# Design review: an antibody Fv against ribosomal silencing factor RsfS

Target, bacterial ribosomal silencing factor RsfS (residues written without a prefix): MRLDEKLQIIKKIIEDKKGQDIKILDLRELSTVCDVFVICSVDIPLQARAIADEIDYQLSDRGEYPVSVEGYEGSEWLLMDYGDVVVHIFTHSARVFYDLDRLWADAPEFCLV

Starting Fv (heavy and light residues prefixed H: and L:, numbered sequentially along each chain): VH: QVQLQESGPGLVKPSETLSLTCTVSGFPVGNHDWHWVRQAPGKGLEWLGVIFQSGTTSYNTPFTSRLTISVDTSKNQFSLKLSSVTAADTAVYYCARSLLGAFDHWGQGTLVTVSS VL: EIVLTQSPDFQSVTPKEKVTITCRASQSIDNYLHWYQQKPDQSPKLLIKHATRLESGIPSRFSGSGSGTDFTLTINSLEAEDAATYYCQQSDELPYTFGQGTKLEIK

Predicted starting complex, target first:
């Protein structure tokens, strides 16, 4: 699956599930581990699970499976690692606490058409 | 493609320790959550416990004092030890992967009989 | 601990009939209920995840419905190979639990 297609699917799922403050960070010049971070905020952990479940459902239909999923069990920080894309789903308080936005402040935002 | 295979002794004496290994192929064992589930002959499925990617474990209440689940990343395996077994522990033992709470891949199962 | 109660315990069915199996949870589990099929001498096989989501490779005659405490597995046109025992399982909280199973036999 192409990177831009995967990102469009993930972004639409997050929007449809009312995820907030979506950032798509281009890491291709800053990291050798992955190409893109997708970061969003949710109100409660159950919303994060709903987003993760739908991402898995739609991507698995296209033969895309996660390398790992962390924090699914009631976490304030849910991470889905697809190798090239890592999806970070935070509660609002966890996003402030872990502060990935500041840690990766030099990363350009990925522009989706 | 994930594949799971249980191995270990099929016969264990009462009061001894039941020890099983699940060999994982297709994925690194350190990237997923792994479970043991058993089924006594003619009975339903019973969840025993999980080891998470973090190395944290959670065991079903009747087994908290007797069960140990562990991971060996160098062999791409995870294991079960159940101490002080009785005839009530006779069952088919399954290893399984969970993804988002569902068991999407299972081993073939191995029968363990507890008998003198 | 969340208790899952399936109904019926067994059912004798005719091919091409519509079959329904229910699972009731002792407390709300939202949609964190999964269905498995187990044929004799085989491992369980995931059919439905998150109450309604058909697993890849499972025939479309299988469907799931419900949320909260009451869930249903439906086989819309039973085939002979669907003779098996069916289990529900919840993942809302640890310990994970299974229903007691529903055995389907062919008349």
């Amino acid at each position: 699956m192409r990177l831009d297609e995967k990102l469009q699917i993930i972004k639409k799922i997050i929007e449809d599930k009312k995820g907030q403050d979506i950032k798509i960070l281009d890491l291709r010049e800053l990291s050798t581990v992955c190409d893109v971070f997708v970061i969003c905020s949710v109100d409660i952990p159950l919303q994060a699970r709903a987003i993760a479940d739908e991402i898995d459902y739609q991507l698995s239909d296209r033969g895309e499976y996660p390398v790992s999923v962390e924090g699914y069990e009631g976490s304030e920080w849910l991470l889905m690692d697809y190798g090239d894309v890592v999806v970070h789903i935070f509660t609002h308080s966890a996003r402030v606490f872990y502060d990935l936005d500041r840690l990766w402040a030099d990363a350009p935002e990925f522009c989706l058409v | 493609q994930v594949q799971l295979q249980e191995s270990g002794p099929g016969l264990v004496k009462p009061s001894e320790t039941l020890s099983l290994t699940c060999t994982v192929s297709g994925f690194p064992v350190g990237n997923h959550d792994w479970h043991w589930v058993r089924q006594a002959p003619g009975k339903g499925l019973e969840w025993l416990g999980v080891i998470f990617q973090s190395g944290t474990t959670s065991y079903n209440t009747p087994f908290t004092s007797r069960l140990t689940i562990s991971v060996d990343t160098s062999k791409n395996q995870f294991s079960l030890k159940l101490s002080s077994v009785t005839a009530a522990d006779t069952a088919v033992y399954y290893c399984a992967r969970s993804l988002l709470g569902a068991f999407d891949h299972w081993g073939q199962g191995t029968l363990v009989t507890v008998s003198s | 601990e969340i208790v899952l109660t399936q109904s019926p315990d067994f059912q004798s069915v005719t091919p091409k009939e519509k079959v329904t199996i229910t699972c009731r949870a002792s407390q709300s589990i939202d949609n964190y209920l999964h269905w498995y099929q187990q044929k004799p001498d085989q491992s369980p096989k995931l059919l439905i995840k998150h109450a309604t989501r058909l697993e890849s490779g499972i025939p479309s005659r299988f469907s799931g419905s419900g949320s909260g405490t009451d869930f249903t597995l439906t086989i819309n046109s039973l085939e002979a190979e669907d003779a098996a025992t069916y289990y529900c399982q919840q993942s809302d909280e640890l310990p994970y639990t299974f229903g007691q199973g529903t055995k389907l036999e062919i008349k």

All structures and effects on binding described here are computed predictions, not measurements.

## Trial 1: H:L99K

The substitution H:L99K, in CDR-H3, is predicted to destabilize the complex severely, so the starting design remains the incumbent. The leucine makes only light contact with target D56, P66 and V69, and with lysine in its place the Fv has no reliable modelled position on the target.

A lysine might seem a natural partner for D56, but P66 and V69 are nonpolar, and D56 already forms a salt bridge with L:K49. The cost of putting a charge in these surroundings probably exceeds any gain from pairing it.

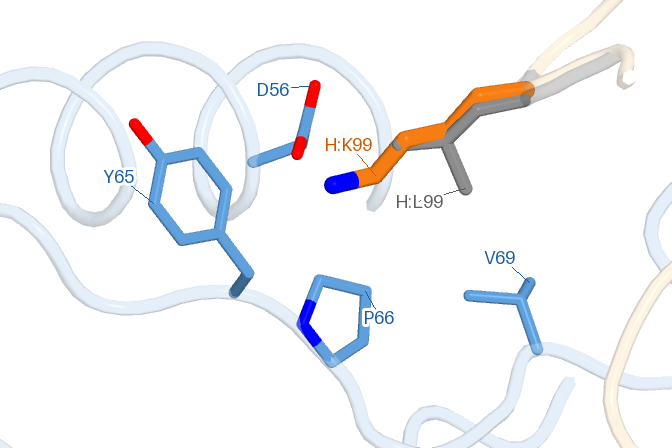
H:L99K overlaid on the earlier design's pose near D56, Y65, P66 and V69, with the old side chain gray, the new one orange and target residues blue. The close-ups each come from a single predicted structure, whose polar contacts are dashed; the discussion ignores those that don't recur across predictions.

## Trial 2: L:R53N

In CDR-L2, L:R53N brings a large predicted destabilization and is not kept. The arginine does two jobs on a target helix, forming a salt bridge with E54 and resting against Y57. Asparagine is neutral and much shorter, so it plausibly does neither. The variant's binding geometry is too uncertain to confirm this.

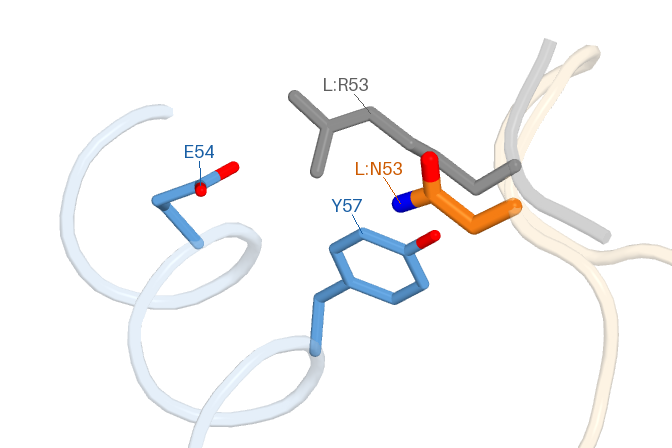
L:R53N beside target E54 and Y57.

## Trial 3: H:L99R

H:L99R is predicted to destabilize the complex greatly, and the incumbent keeps its leucine. As with lysine, the light contacts with D56, P66 and V69 give way to a model with no dependable binding arrangement. Two long, positive side chains now give the same result, which suggests that this CDR-H3 site tolerates charge or extra length poorly. The leucine may also help shape its own loop, a role that target contacts would not reveal.

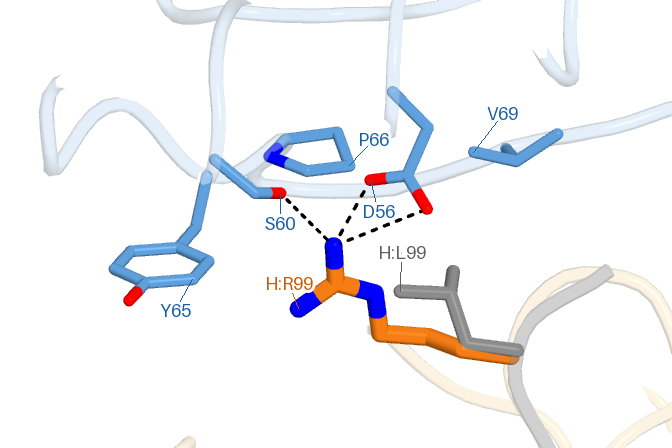
H:L99R among target D56, S60, Y65, P66 and V69.

## Trial 4: H:H32M

H:H32M, in CDR-H1, is predicted to stabilize the complex, and the variant becomes the incumbent. Histidine makes a hydrogen bond to the backbone of V67, in a target strand. Methionine gives up that bond and lies against S68 and V69 instead.

Its neighbours adjust too. H:N31 takes over hydrogen bonding to the V67 backbone, H:F27 comes to rest on V67, and H:Q53 gains a hydrogen bond to S68, while H:L100 loses its contact with V69. The flexible, nonpolar side chain appears to let the heavy chain sit better along the strand, so the benefit may be spread over several residues.

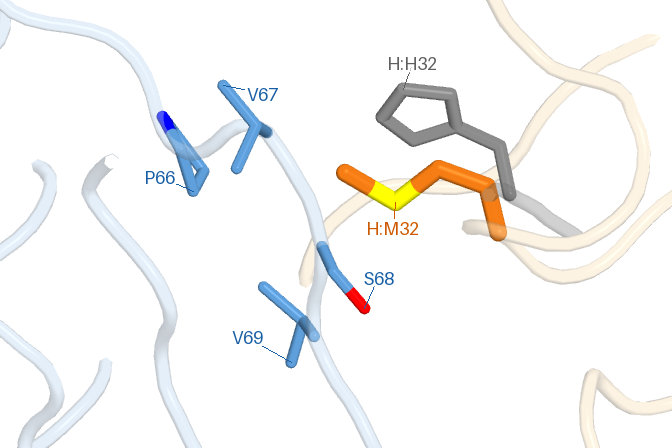
H:H32M alongside target P66, V67, S68 and V69.

## Trial 5: L:S56G

With L:S56G, the predicted stability of the complex is essentially unchanged, and the incumbent stands. This CDR-L2 serine only grazes target Y65, and glycine has no consistent contact with the target. The position seems to lie at the rim of the interface, where removing a small side chain costs little.

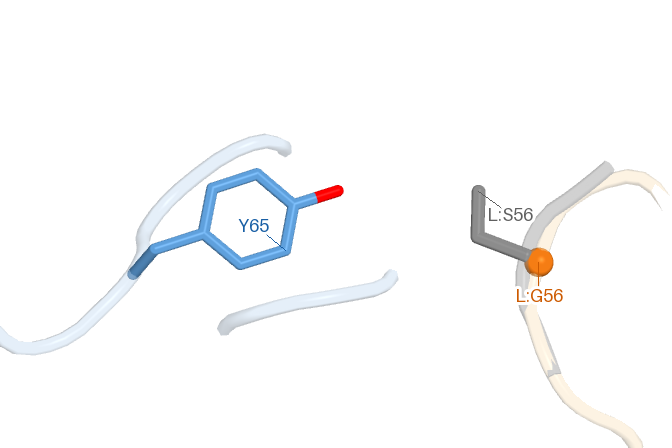
L:S56G near target Y65.

## Trial 6: L:R53L

The prediction for L:R53L is a destabilized complex, so arginine stays. Leucine preserves the contact with Y57 but cannot form the salt bridge with E54. This separates the arginine's two jobs and suggests that the charge pair contributes in its own right. The penalty is milder than the one asparagine incurs in the starting design, perhaps because leucine still offers the tyrosine ring a nonpolar surface.

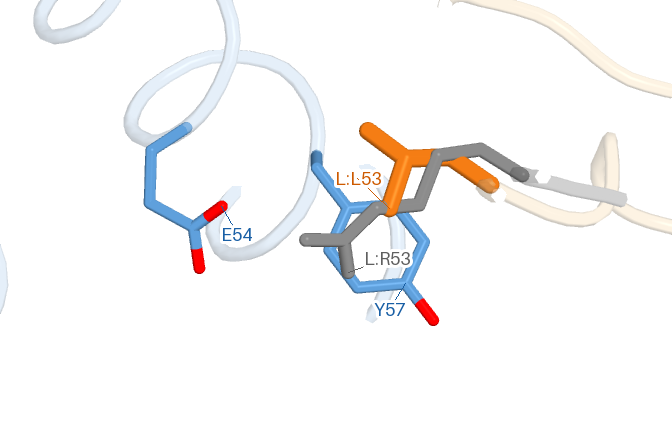
L:R53L with target E54 and Y57.

## Trial 7: H:M32T

H:M32T is predicted to destabilize the complex sharply and is dropped. Methionine lies along S68 and V69, whereas the threonine variant cannot be placed on the target with any certainty. Threonine is short and branches close to the backbone. It probably reaches neither the surface that methionine covers nor the V67 backbone to which histidine bonds.

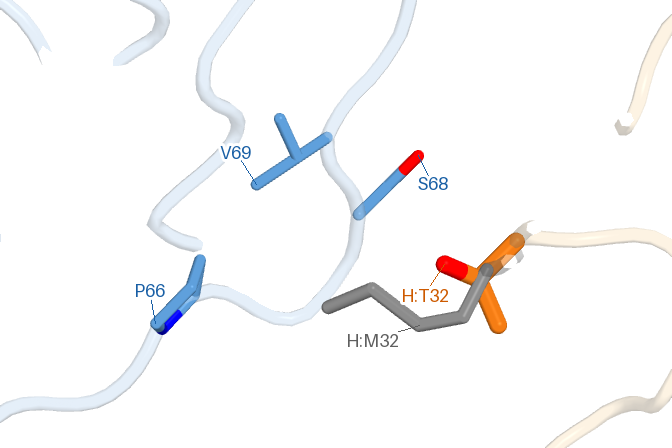
H:M32T overlaid on the earlier design's pose, with target P66, S68 and V69.

## Trial 8: L:Y96L

A strong destabilization is predicted for L:Y96L, in CDR-L3, and the incumbent is unchanged. The tyrosine forms a hydrogen bond with E73, in a target loop. The leucine side chain has no donor to offer that carboxylate, which may leave the charge poorly satisfied at the interface. This is an inference, since the variant yields no trustworthy model of its contacts.

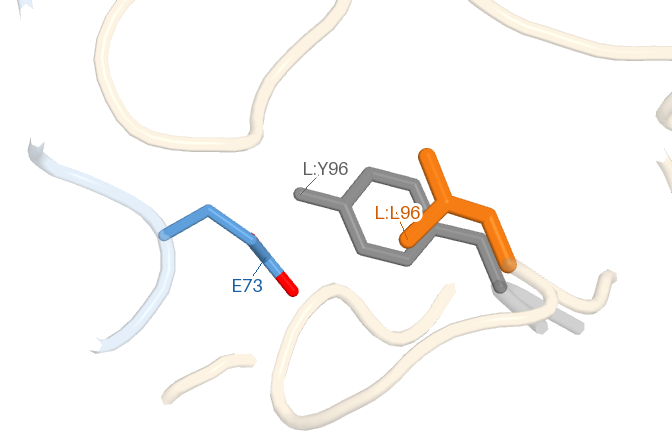
L:Y96L next to target E73.

## Trial 9: L:R53S

L:R53S is predicted to destabilize the complex by a wide margin and is not carried forward. Serine is too small to stand in for arginine at either E54 or Y57, and no well-defined binding mode emerges. The substitutions at this position form a consistent pattern: leucine, which keeps the Y57 contact, does less harm than the short polar residues. Both the charge and the long stem of arginine appear to count.

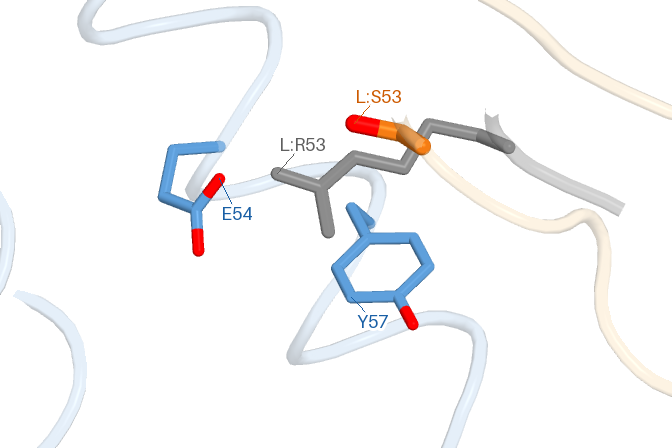
L:R53S near target E54 and Y57.

## Trial 10: H:F52L

H:F52L, in CDR-H2, is predicted neither to stabilize nor to destabilize the complex appreciably, and the incumbent retains phenylalanine. Leucine rests against E73 as the ring does, so this contact does not seem to require an aromatic residue.

Nearby, H:N31 gains a hydrogen bond between its own backbone and that of V69, while H:Q53 loses its bond to the V69 backbone. H:D33 also ends up close to E73, bringing like charges together. These gains and losses may roughly cancel.

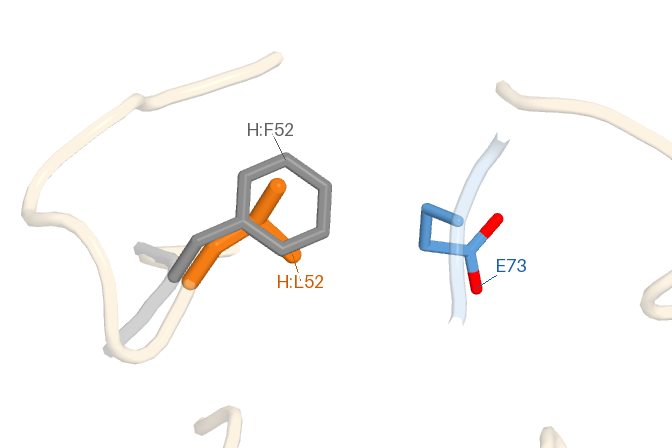
H:F52L beside target E73.

## Trial 11: L:K49I

The framework substitution L:K49I is predicted to destabilize the complex and is set aside. Lysine forms a salt bridge with D56 on the target helix, whereas isoleucine only brushes that residue. Loss of the charge pair is the likely cause, much as with L:R53L at neighbouring E54. Although it lies outside the CDRs, this lysine is a working part of the modelled interface.

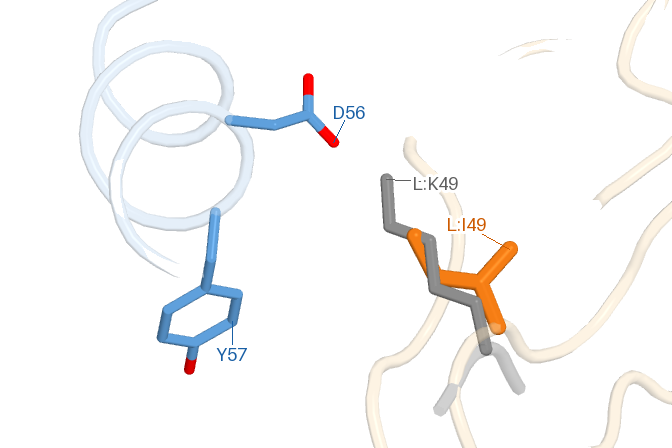
L:K49I with target D56 and Y57.

## Trial 12: L:D30S

L:D30S leaves predicted stability about where it is, so the incumbent holds. The CDR-L1 aspartate has only a glancing contact with target L46, and serine makes no persistent contact at all. Although the target site is rich in acidic residues, removing this negative charge brings no evident benefit, probably because it sits at the periphery.

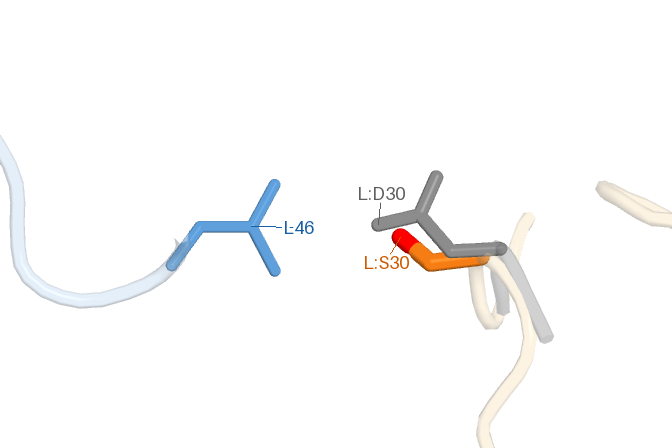
L:D30S near target L46.

## Trial 13: H:M32Q

For H:M32Q, the predicted destabilization is large, and methionine stays. The incumbent's contacts with S68 and V69 give way to a complex whose arrangement is uncertain. Glutamine is about as long as methionine but ends in a polar amide, so reach alone appears insufficient. Polarity cannot be the whole explanation either, since histidine supports a defined complex, perhaps because its ring presents a hydrogen bond to V67 in a way that glutamine does not.

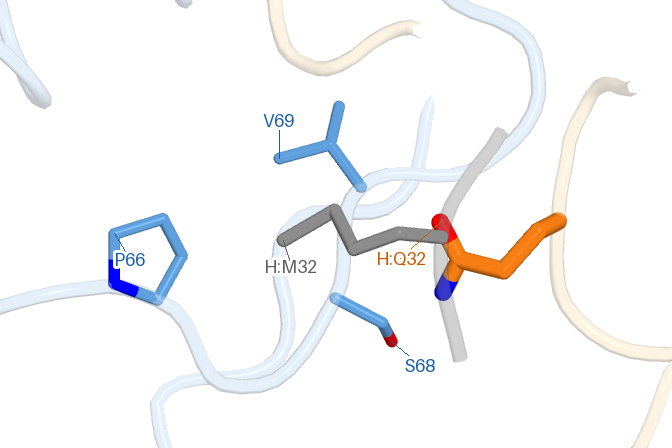
H:M32Q alongside target P66, S68 and V69.

## Trial 14: L:H50Y

L:H50Y, in CDR-L2, is predicted to destabilize the complex heavily and is not adopted. The histidine sits against target D53, on the helix that L:K49 and L:R53 hold through salt bridges. With tyrosine, the Fv finds no convincing placement. The larger ring may crowd the helix and disturb those charge pairs, but one substitution cannot distinguish excess bulk from the loss of something particular to histidine.

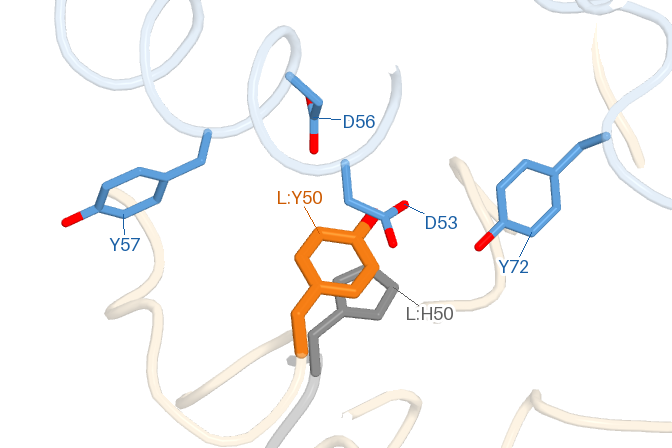
L:H50Y among target D53, D56, Y57 and Y72.

## Trial 15: L:Y96R

L:Y96R is predicted to stabilize the complex and joins H:H32M in the new incumbent. The tyrosine's hydrogen bond to E73 becomes a salt bridge, as arginine supplies both hydrogen-bond donors and a complementary charge. Taken with L:Y96L, this suggests that the position is judged by how well it partners the carboxylate: a nonpolar side chain fares poorly, a neutral donor better, and a charged donor better still.

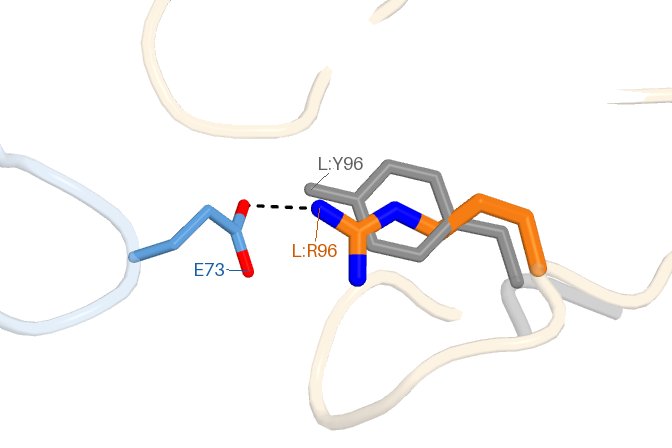
L:Y96R beside target E73.

## Trial 16: H:M32H

The reversion H:M32H is predicted to destabilize the complex, so the incumbent keeps methionine. Histidine recovers its hydrogen bond to the V67 backbone in place of methionine's contact with S68. However, H:F27 no longer rests on V67, H:N31 loses its bond to the V67 backbone, and H:Q53 loses its bond to S68.

These are the same neighbouring contacts that appear in trial 4. Their disappearance supports the view that methionine helps through the fit of the surrounding residues, whether L:96 is tyrosine or arginine.

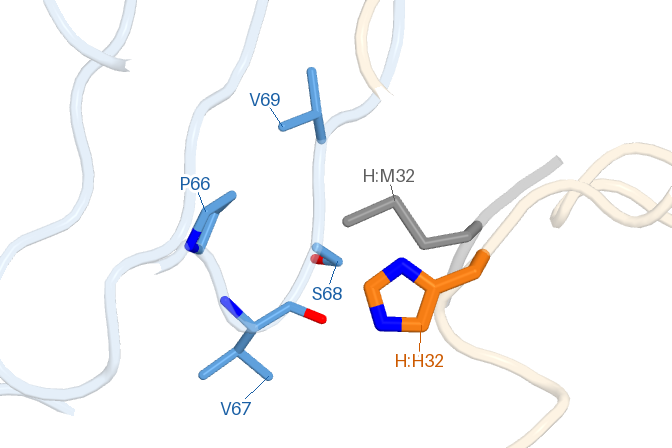
H:M32H with target P66, V67, S68 and V69.

## Trial 17: L:D92L

L:D92L, in CDR-L3, has a stabilizing predicted effect, and the variant takes over as incumbent. The aspartate makes only marginal contact with target R49, with no salt bridge despite their opposite charges. Leucine settles against target L46, and its backbone forms a hydrogen bond with R49.

The backbone of L:S91 also gains a hydrogen bond to R49. In the heavy chain, H:L100 gains contact with A52 and a backbone hydrogen bond to Y72. Replacing a poorly used charge with a nonpolar contact plausibly seats both CDR3 loops more snugly.

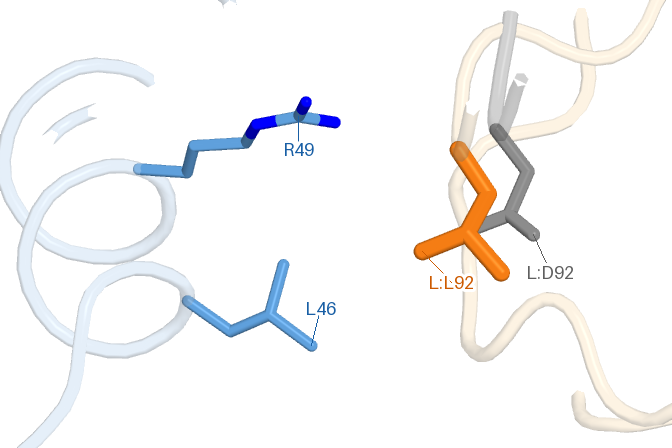
L:D92L next to target L46 and R49.

## The resulting design

The best design overall is H:H32M + L:D92L + L:Y96R: VH: QVQLQESGPGLVKPSETLSLTCTVSGFPVGNMDWHWVRQAPGKGLEWLGVIFQSGTTSYNTPFTSRLTISVDTSKNQFSLKLSSVTAADTAVYYCARSLLGAFDHWGQGTLVTVSS VL: EIVLTQSPDFQSVTPKEKVTITCRASQSIDNYLHWYQQKPDQSPKLLIKHATRLESGIPSRFSGSGSGTDFTLTINSLEAEDAATYYCQQSLELPRTFGQGTKLEIK

Together, these substitutions are predicted to stabilize the complex greatly relative to the starting Fv, and the interface is modelled with confidence.

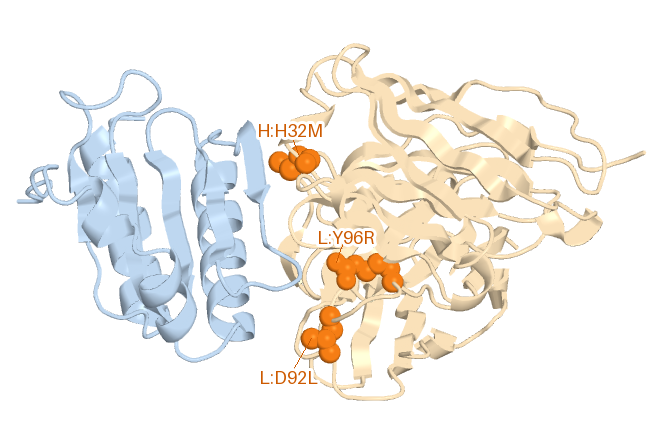
The whole final complex, with RsfS pale blue, the Fv pale orange and the side chains of H:H32M + L:D92L + L:Y96R as orange spheres.

## What RsfS wants from a binder

The predictions favor long, positive side chains that pair directly with the target's acidic residues: L:K49 with D56, L:R53 with E54 and L:R96 with E73. L:R53 also covers Y57. The benefit depends on placement, since H:99, beside P66 and V69, strongly prefers leucine to lysine or arginine even with D56 nearby.

Along the strand from V67 to V69, the favored arrangement is a flexible, nonpolar methionine at H:32, accompanied by hydrogen bonds from H:N31 and H:Q53 and by H:F27 against V67. Near L46, leucine is preferred to aspartate at L:92, with backbone groups providing the hydrogen bonds to R49. L:Y32 rests on L46 and R49, and H:L100 on A52, D56 and Y72, though neither is tested by substitution. Leucine at H:52, serine at L:30 and glycine at L:56 are tolerated without predicted gain.

The models argue against giving up any of the salt bridges, especially for a short polar residue at L:53 or leucine at L:96. They also disfavor positive charge at H:99, threonine or glutamine at H:32, and the bulkier tyrosine in place of L:H50 against D53.